# Reading a minibinder interface, one swap at a time

The starting design is a helical minibinder of 78 residues that sits against a TIGR03067 domain-containing protein from Rhodanobacter. All structures and outcomes described here are computed predictions, plausible but untested by experiment.

Target sequence, possibly one domain of the protein: MPHTHDTFAADASARDLAALQGTWEQVDFEENGVANPPDIHGAPGAITVIRGQHFEVRTIEGGLLLEGSFEIDASATPKAITWTDSMGSDAGKPLPAIYTLDGDRFVFIASDEGMPRPQVFRTTQGQTMRSFVRK

Starting binder: MSKRERLEELLERAERLLERVEELPLMAASARRGFFVAYNMTRLMVEEGIGDEDITIRYAERKLSGFERLVEAAEAAQ

Predicted starting complex, target first:
Amino acid sequence: MPHTHDTFAADASARDLAALQGTWEQVDFEENGVANPPDIHGAPGAITVIRGQHFEVRTIEGGLLLEGSFEIDASATPKAITWTDSMGSDAGKPLPAIYTLDGDRFVFIASDEGMPRPQVFRTTQGQTMRSFVRK
Amino acid sequence: MSKRERLEELLERAERLLERVEELPLMAASARRGFFVAYNMTRLMVEEGIGDEDITIRYAERKLSGFERLVEAAEAAQ
């Protein structure tokens, strides 16, 4: 139940964080202004598991491909999410992004570390957009 | 060449690309993340038997070949 403006904004992020929990399958990919490159749009059969503010990308068999953390601000316009991998050569580097979350669809577009946060859901050079459906 | 031998060859290629990428700070993080996922999928197949051999070979071939061209272009630009 919201009590003040600051509490209402925190509640919006808490609601989106709760809605993000679970397992997601990537169904679309766009990068550097190119939508749906041919044949393979990401790791085939991979799923994304969100638990708390932690994400893991895994094979169906449970093999870990990538993991890290994220923070959201659902009071921003567009809603903001920042991804930080915990493994790989870019571990620890925040990737500024924006997202939409609508029922069972989740979309984000991210810029590289140190670049401006995206403002629209259309990639340009150095940006990646991924679309997910809930499993 | 057997599927196992092909996977081992792909893994060796991926490991060498990882070393070359460390010297190329101008590559986009999104490209490096895609390559890293392909490397891990290949490694899990070779080391743990996790995944589908045909799918992993096809995915790794495409991602490694595409990434090698990006790395070669970046090295030539230095």

The binder's second helix lies across the target's strands and their neighboring loops. Its first turns make polar contacts: the Ala29 backbone hydrogen-bonds to target Asp112, Ser30 hydrogen-bonds to target Thr128, and Arg32 and Arg33 form salt bridges with target Asp90 and Asp85, respectively. Farther along, binder Phe36, Val37, Asn40 and Met41 cover a largely nonpolar patch around target Leu65 and Leu66. From the third helix, binder Ile55, Tyr59 and Arg62 meet the target stretch running from Pro38 to Pro44.

Each candidate carries one or more swaps in the binder and is compared with the parent sequence, the best design up to that point.

## 1. Gly51Ser and Tyr59Phe

Predicted affinity for this pair declines from that of the parent sequence. In a binder loop, Gly51 grazes target Glu61, while serine finds no lasting contact. Binder Tyr59 rests against target Ile40, Gly42, Ala43 and Pro44 and hydrogen-bonds to the Ala43 backbone. Phenylalanine, which lacks the hydroxyl, keeps only Pro44. This candidate alone cannot tell us which swap is responsible, and neither is kept.

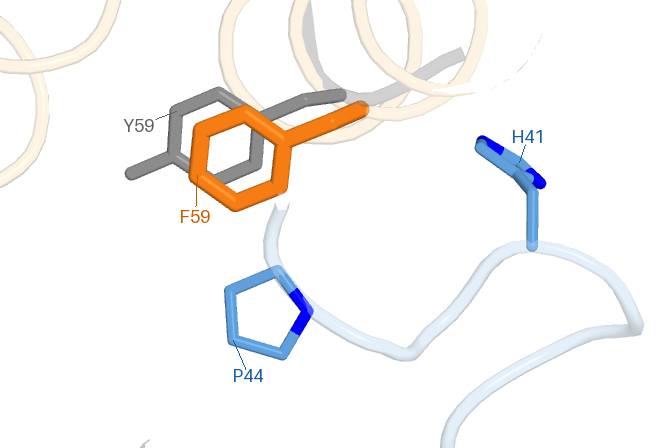
Tyr59Phe near target His41 and Pro44, with the old binder laid onto the new pose, the old side chain in gray, the new one in orange and target residues in blue. In every panel, a dashed line is a polar contact in that particular model; the text counts only contacts that most of the models share.

## 2. Arg62Asn

The Arg62Asn variant is likely to bind the target about as well as the parent sequence. On the third helix, arginine's hydrogen bond to the backbone of target Pro38 gives way to asparagine lying against target Asp39, and binder Arg32 gains packing with target Asp90. The original hydrogen bond appears dispensable. With no gain, the parent sequence stays.

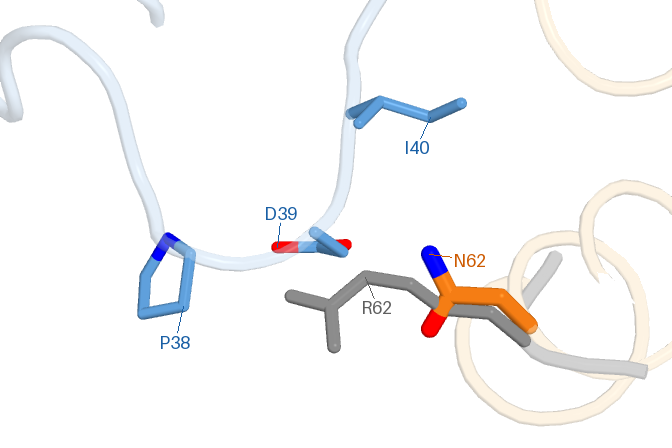
Arg62Asn beside target Pro38, Asp39 and Ile40.

## 3. Arg58Lys

Computed affinity for Arg58Lys is essentially unaltered. This third-helix arginine only brushes target Ile40, and lysine keeps the positive charge without a stable partner, so there seems little to lose. Binder Met41 also slips off target Leu65 at no evident cost. The swap is not adopted.

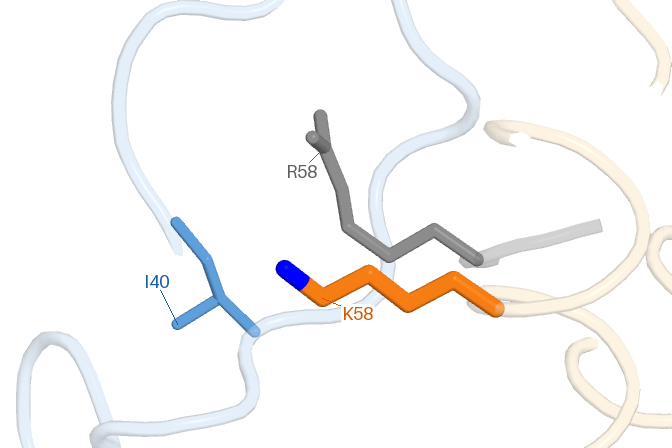
Arg58Lys beside target Ile40.

## 4. Tyr59Phe

On its own, Tyr59Phe shows roughly unchanged binding in the prediction. The hydrogen bond to target Ala43 disappears and the ring's packing narrows to target Gly42, while binder Arg32 settles against target Asp90. The hydroxyl therefore looks optional, which implicates Gly51Ser, alone or in combination, in the first candidate's decline. The parent sequence retains tyrosine.

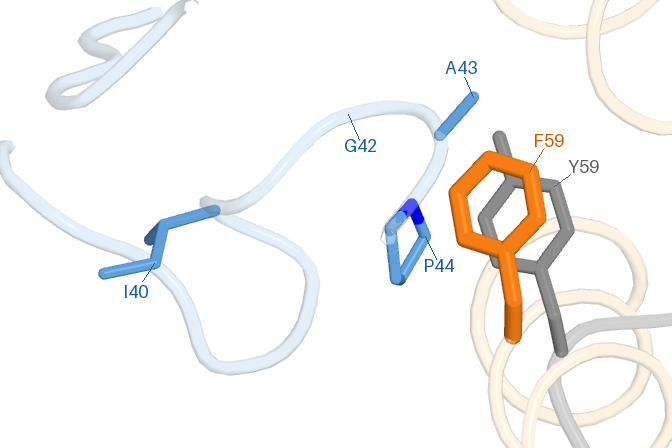
Tyr59Phe with target Ile40, Gly42, Ala43 and Pro44.

## 5. Val37Ala and Arg62His

It would seem that these swaps leave predicted affinity far lower. In the parent sequence, Val37 nestles against target Leu65 and Leu66, and Arg62 bonds to the backbone of target Pro38. The candidate cannot be placed reliably, so its contacts are unknown. Trimming valine to alanine plausibly leaves a gap over the leucines, but histidine is never tested alone and may share the blame. Both swaps are dropped.

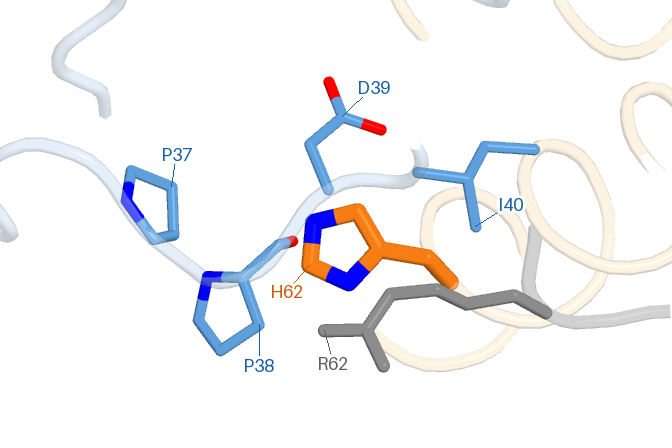
Arg62His near target Pro37, Pro38, Asp39 and Ile40.

## 6. Arg33Tyr and Tyr59Phe

By the model's reckoning, this variant is a much weaker binder than the parent sequence. No dependable binding arrangement emerges. Because Tyr59Phe alone is tolerated, suspicion falls on Arg33Tyr: a neutral, rigid ring cannot reproduce arginine's salt bridge to target Asp85. The pair is discarded.

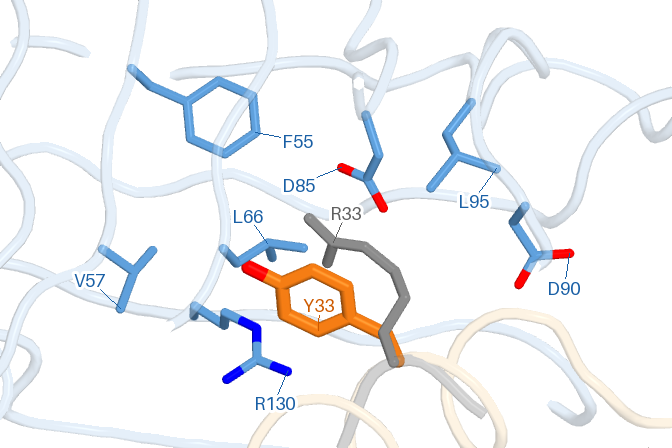
Arg33Tyr, with the variant laid onto the earlier pose, among target residues including Leu66, Asp85, Leu95 and Arg130.

## 7. Arg58Asn

Modelled affinity for Arg58Asn makes no real departure from the parent sequence. The arginine's glancing touch on target Ile40 is lost, and asparagine establishes nothing in its place. Together with the lysine result, this suggests that neither length nor charge matters much at binder position 58. The parent sequence stands.

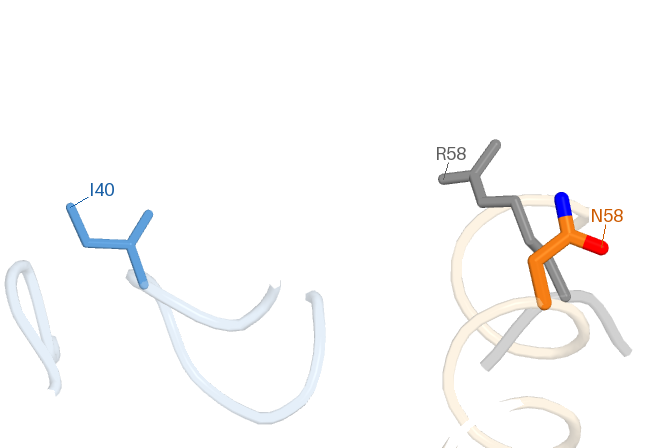
Arg58Asn next to target Ile40.

## 8. Arg32Tyr, Asn40Leu and Arg62Ile

This variant is expected to bind far less avidly than the parent sequence. The original residues supply a salt bridge to target Asp90 and hydrogen bonds to the backbones of target Leu65 and Pro38, respectively. Tyrosine lacks the charge, and the leucine and isoleucine side chains cannot hydrogen-bond. Lost polar pairing is a reasonable explanation, but the candidate's placement is too uncertain to inspect and no single swap can be blamed. None is kept.

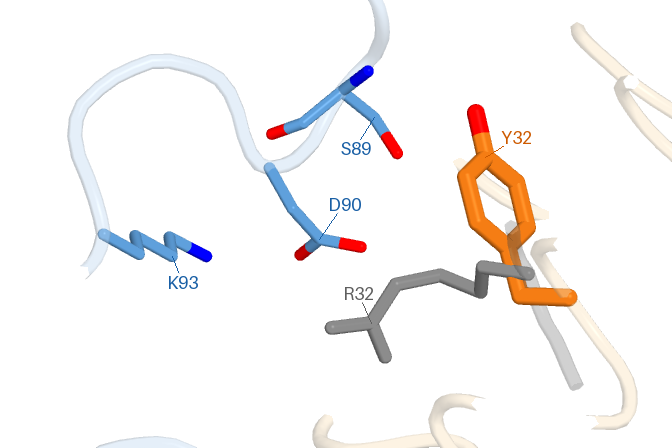
Arg32Tyr, with the variant laid onto the earlier pose, near target Ser89, Asp90 and Lys93.

## 9. Met41Phe

Predicted affinity for Met41Phe is improved. From the second helix, methionine touches target Ala43, Pro44 and Leu65. Phenylalanine preserves these contacts and also reaches target Thr59. Its broad ring probably fills this mostly nonpolar site more completely, with less flexibility to give up on binding. Phe41 joins the parent sequence.

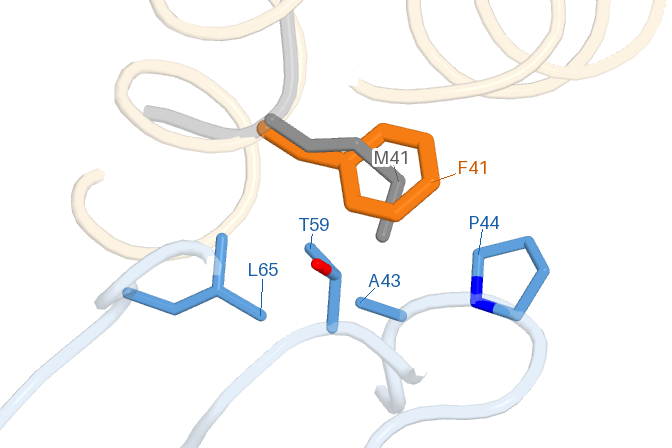
Met41Phe among target Ala43, Pro44, Thr59 and Leu65.

## 10. Gly51Lys

The Gly51Lys variant shows reduced binding in the prediction. Where glycine hardly meets target Glu61, lysine lies against it and forms a salt bridge, so the contacts do not explain the result. Glycine can adopt backbone angles that other residues find costly, and the binder's loop may need that freedom, which would also fit the serine candidate. Gly51 stays.

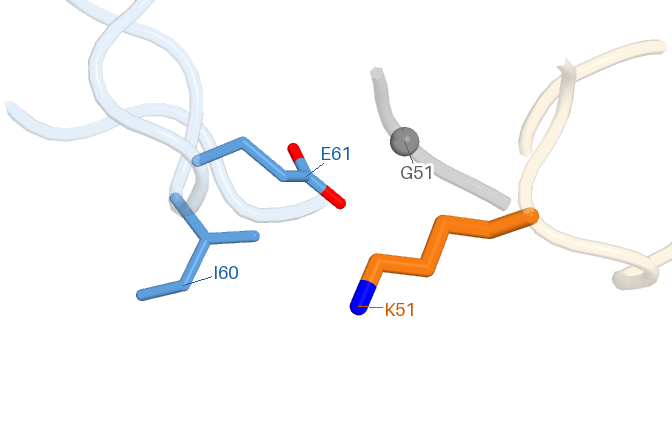
Gly51Lys near target Ile60 and Glu61, with the old binder laid onto the new pose.

## 11. Phe36Met

Phe36Met appears to leave computed affinity lower. In the middle of the second helix, the ring covers target Leu66, Met87 and Gly88, whereas methionine merely skims target Gly88 and Ser89. Both side chains are hydrophobic, so the ring's shape and surface probably make the difference. Phe36 is retained.

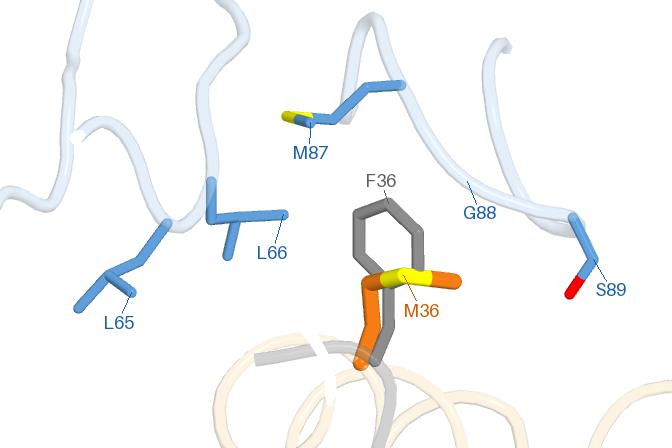
Phe36Met with target Leu65, Leu66, Met87, Gly88 and Ser89.

## 12. Ala29Arg and Gly66Ala

The model rates this variant a stronger binder than the parent sequence. Binder Arg29 preserves the backbone hydrogen bond to target Asp112, extends along target Asp90, Lys93, Leu95 and Glu113, and hydrogen-bonds to the Lys93 backbone. A long, positive side chain plausibly suits these mostly acidic surroundings. Binder Ala66 firms up a faint contact with target Asp39 and may steady the third helix, since alanine favors helices more than glycine does. Their contributions cannot be separated, and both are carried forward.

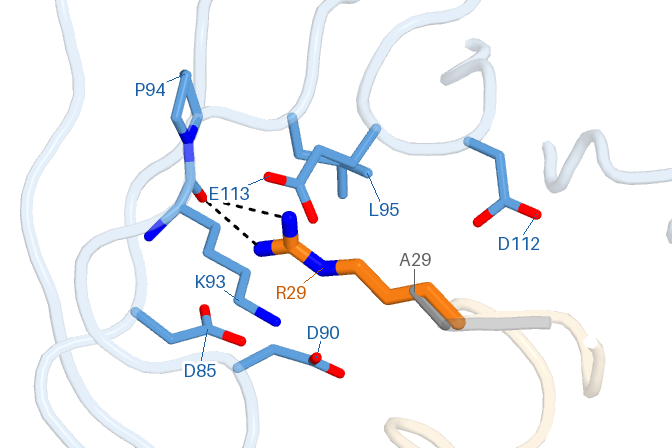
Ala29Arg among target residues including Asp90, Lys93, Leu95, Asp112 and Glu113.

## 13. Tyr59Leu

Predicted affinity for Tyr59Leu falls below that of the parent sequence. Tyrosine here lies against target Gly42, Ala43 and Pro44, while leucine holds no consistent contact. Binder Phe41 also loses target Pro44, and a new salt bridge from binder Arg62 to target Asp39 does not make up the difference. Given the tolerance for phenylalanine, this target loop seems to prefer a flat aromatic partner. Tyr59 remains.

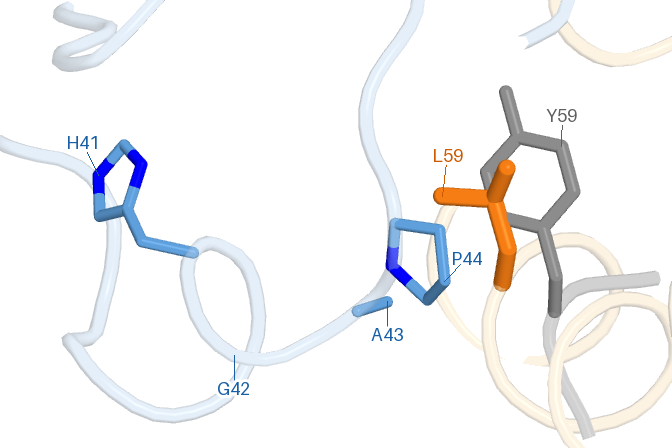
Tyr59Leu beside target His41, Gly42, Ala43 and Pro44.

## 14. Arg29Gln, Arg33Leu and Tyr59Phe

This variant is predicted to bind much less avidly than the parent sequence. None of the new residues keeps a steady hold on the target. Gone are binder Arg29's network around target Asp90 and Asp112, binder Arg33's salt bridge to target Asp85 and packing with target Leu66 and Leu95, and the ring's contacts around target Pro44. Removing two positive charges from an acidic site is a likely cause, though neither loss is isolated. The candidate is set aside.

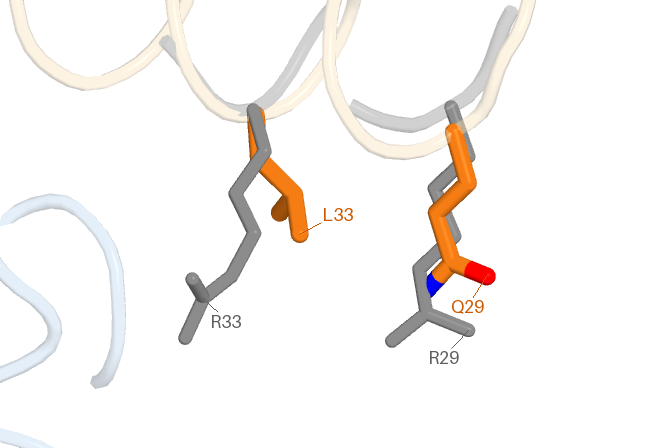
Arg29Gln and Arg33Leu, with the old binder laid onto the new pose and no target residue near enough to draw.

## 15. Gly51Tyr and Tyr59Gly

Computed affinity for this pair is severely compromised. Neither new residue engages the target steadily, and binder Ile55 leaves target Pro44, although binder Lys63 picks up target Ile40. The candidate gives up both the loop glycine and the ring facing target Gly42 to Pro44, and earlier results suggest either loss could hurt. The parent sequence is unchanged.

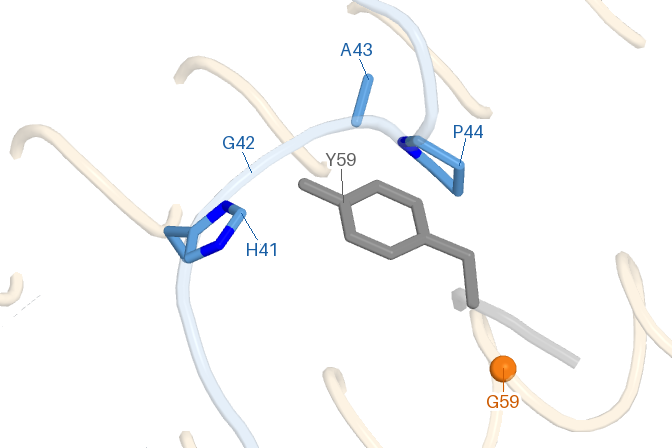
Tyr59Gly near target His41, Gly42, Ala43 and Pro44.

## 16. Arg29His

The Arg29His variant shows about the same modelled binding as the parent sequence. Histidine loses target Lys93 but still meets target Asp90 and Leu95, preserves the backbone bond to target Asp112 and hydrogen-bonds to target Glu113. Since histidine is usually mostly neutral, size and hydrogen bonding may serve here as well as a full charge. Arg29 stays in place.

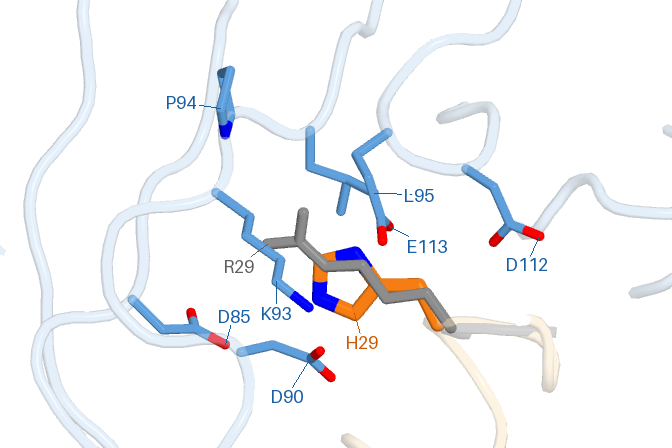
Arg29His among target residues including Asp90, Lys93, Leu95, Asp112 and Glu113.

## 17. Glu22Asp, Ala28Ser and Ala31Ile

It would seem that these swaps leave predicted affinity higher. The original residues have little or no contact with the target. Now Asp22, on the binder's first helix, hydrogen-bonds to target Ser89. Ser28, in the following loop, rests against target Asp112 and Gly126 and bonds to the Gly126 backbone. Ile31, on the second helix, reaches target Glu31 and Gly126.

Elsewhere, binder Arg29 and Arg62 gain salt bridges to target Asp85 and Asp39, respectively. Binder Arg33 no longer sits close to the like charge of target Arg130, while binder Tyr59 loses target Gly42. A wider interface plausibly explains the gain, though no swap earns individual credit. All three enter the parent sequence.

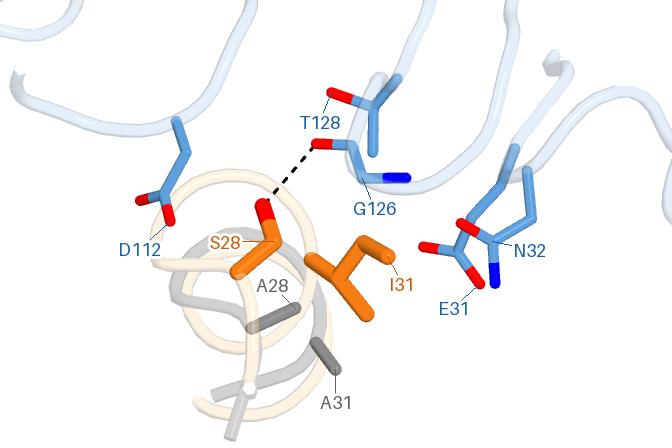
Ala28Ser and Ala31Ile with target Glu31, Asn32, Asp112, Gly126 and Thr128.

## 18. Ser30Ala

By the model's reckoning, Ser30Ala is about as good a binder as the parent sequence. Removing this second-helix hydroxyl ends the hydrogen bond to target Thr128, leaving light touches on that residue and others nearby, including target Leu95, Ala110 and Asp112. Being small may be enough at this position. Ser30 is retained.

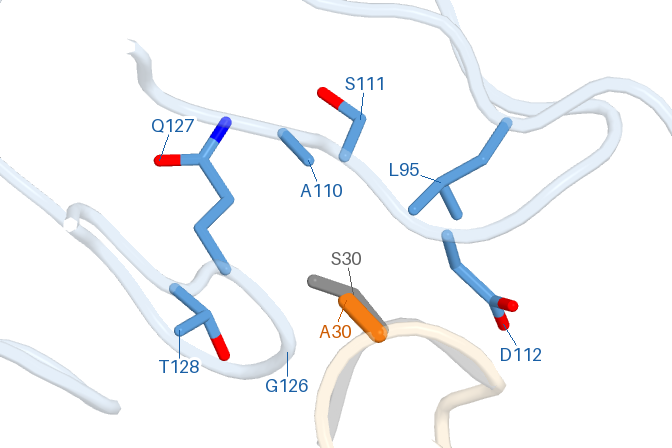
Ser30Ala among target residues including Leu95, Ala110, Asp112 and Thr128.

## 19. Ser28Thr and Tyr59Met

Predicted affinity for this pair drops steeply from that of the parent sequence. Binder Thr28 still meets target Asp112 and Gly126 but loses the backbone hydrogen bond, perhaps because its extra methyl redirects the hydroxyl. Binder Met59 keeps target Pro44 and loses target Ala43. The result fits an aromatic preference at binder position 59, but either swap could contribute, and neither is kept.

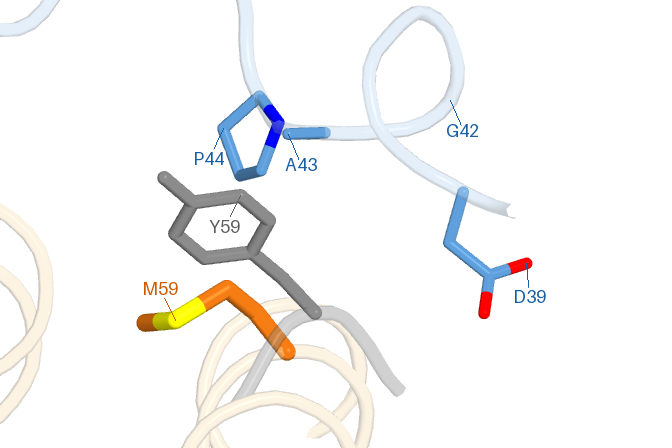
Tyr59Met near target Asp39, Gly42, Ala43 and Pro44.

## The resulting design

The best design overall is candidate 17, which differs from the start by Glu22Asp, Ala28Ser, Ala29Arg, Ala31Ile, Met41Phe and Gly66Ala. It is predicted to bind far better than the starting design, and its interface is modelled with confidence.

Final binder: MSKRERLEELLERAERLLERVDELPLMSRSIRRGFFVAYNFTRLMVEEGIGDEDITIRYAERKLSAFERLVEAAEAAQ

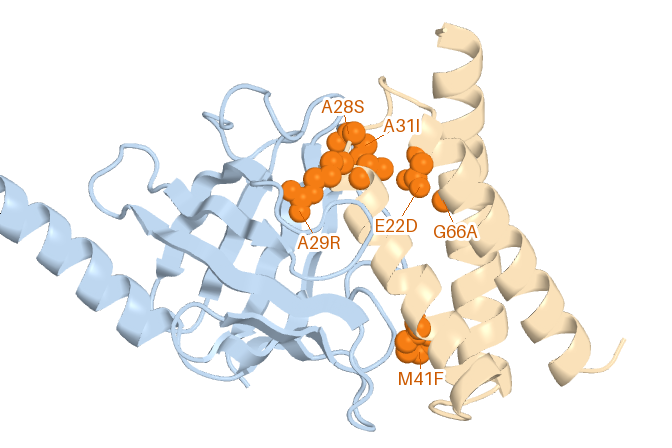
The whole final complex, with the target in pale blue, the binder in pale orange and side chains that differ from the start as orange spheres.

## What this target wants from a binder

The predictions favor a second helix that brings positive charge to target Asp85 and Asp90 and nonpolar bulk to the patch around target Leu65 and Leu66. Binder Arg29, Arg32 and Arg33 supply the charge, with the clearest evidence for Arg33 and with histidine tolerated at position 29. Phenylalanine outperforms methionine at binder positions 36 and 41. Binder Val37 and the hydrogen-bonding Asn40 look worth preserving, although both are changed only alongside other swaps.

Around this core, the predictions favor an aromatic ring at binder position 59, facing target Ala43 and Pro44, and glycine at binder position 51. Binder Asp22, Ser28 and Ile31 help as a group, as does Ala66 paired with Arg29. The binder also tolerates alanine at 30, lysine or asparagine at 58, and asparagine at 62.

The changes to avoid, on this computed evidence, are stripping arginines from the acidic site, trading the interface rings for nonaromatic side chains, and replacing the loop glycine, even when the replacement offers a new salt bridge.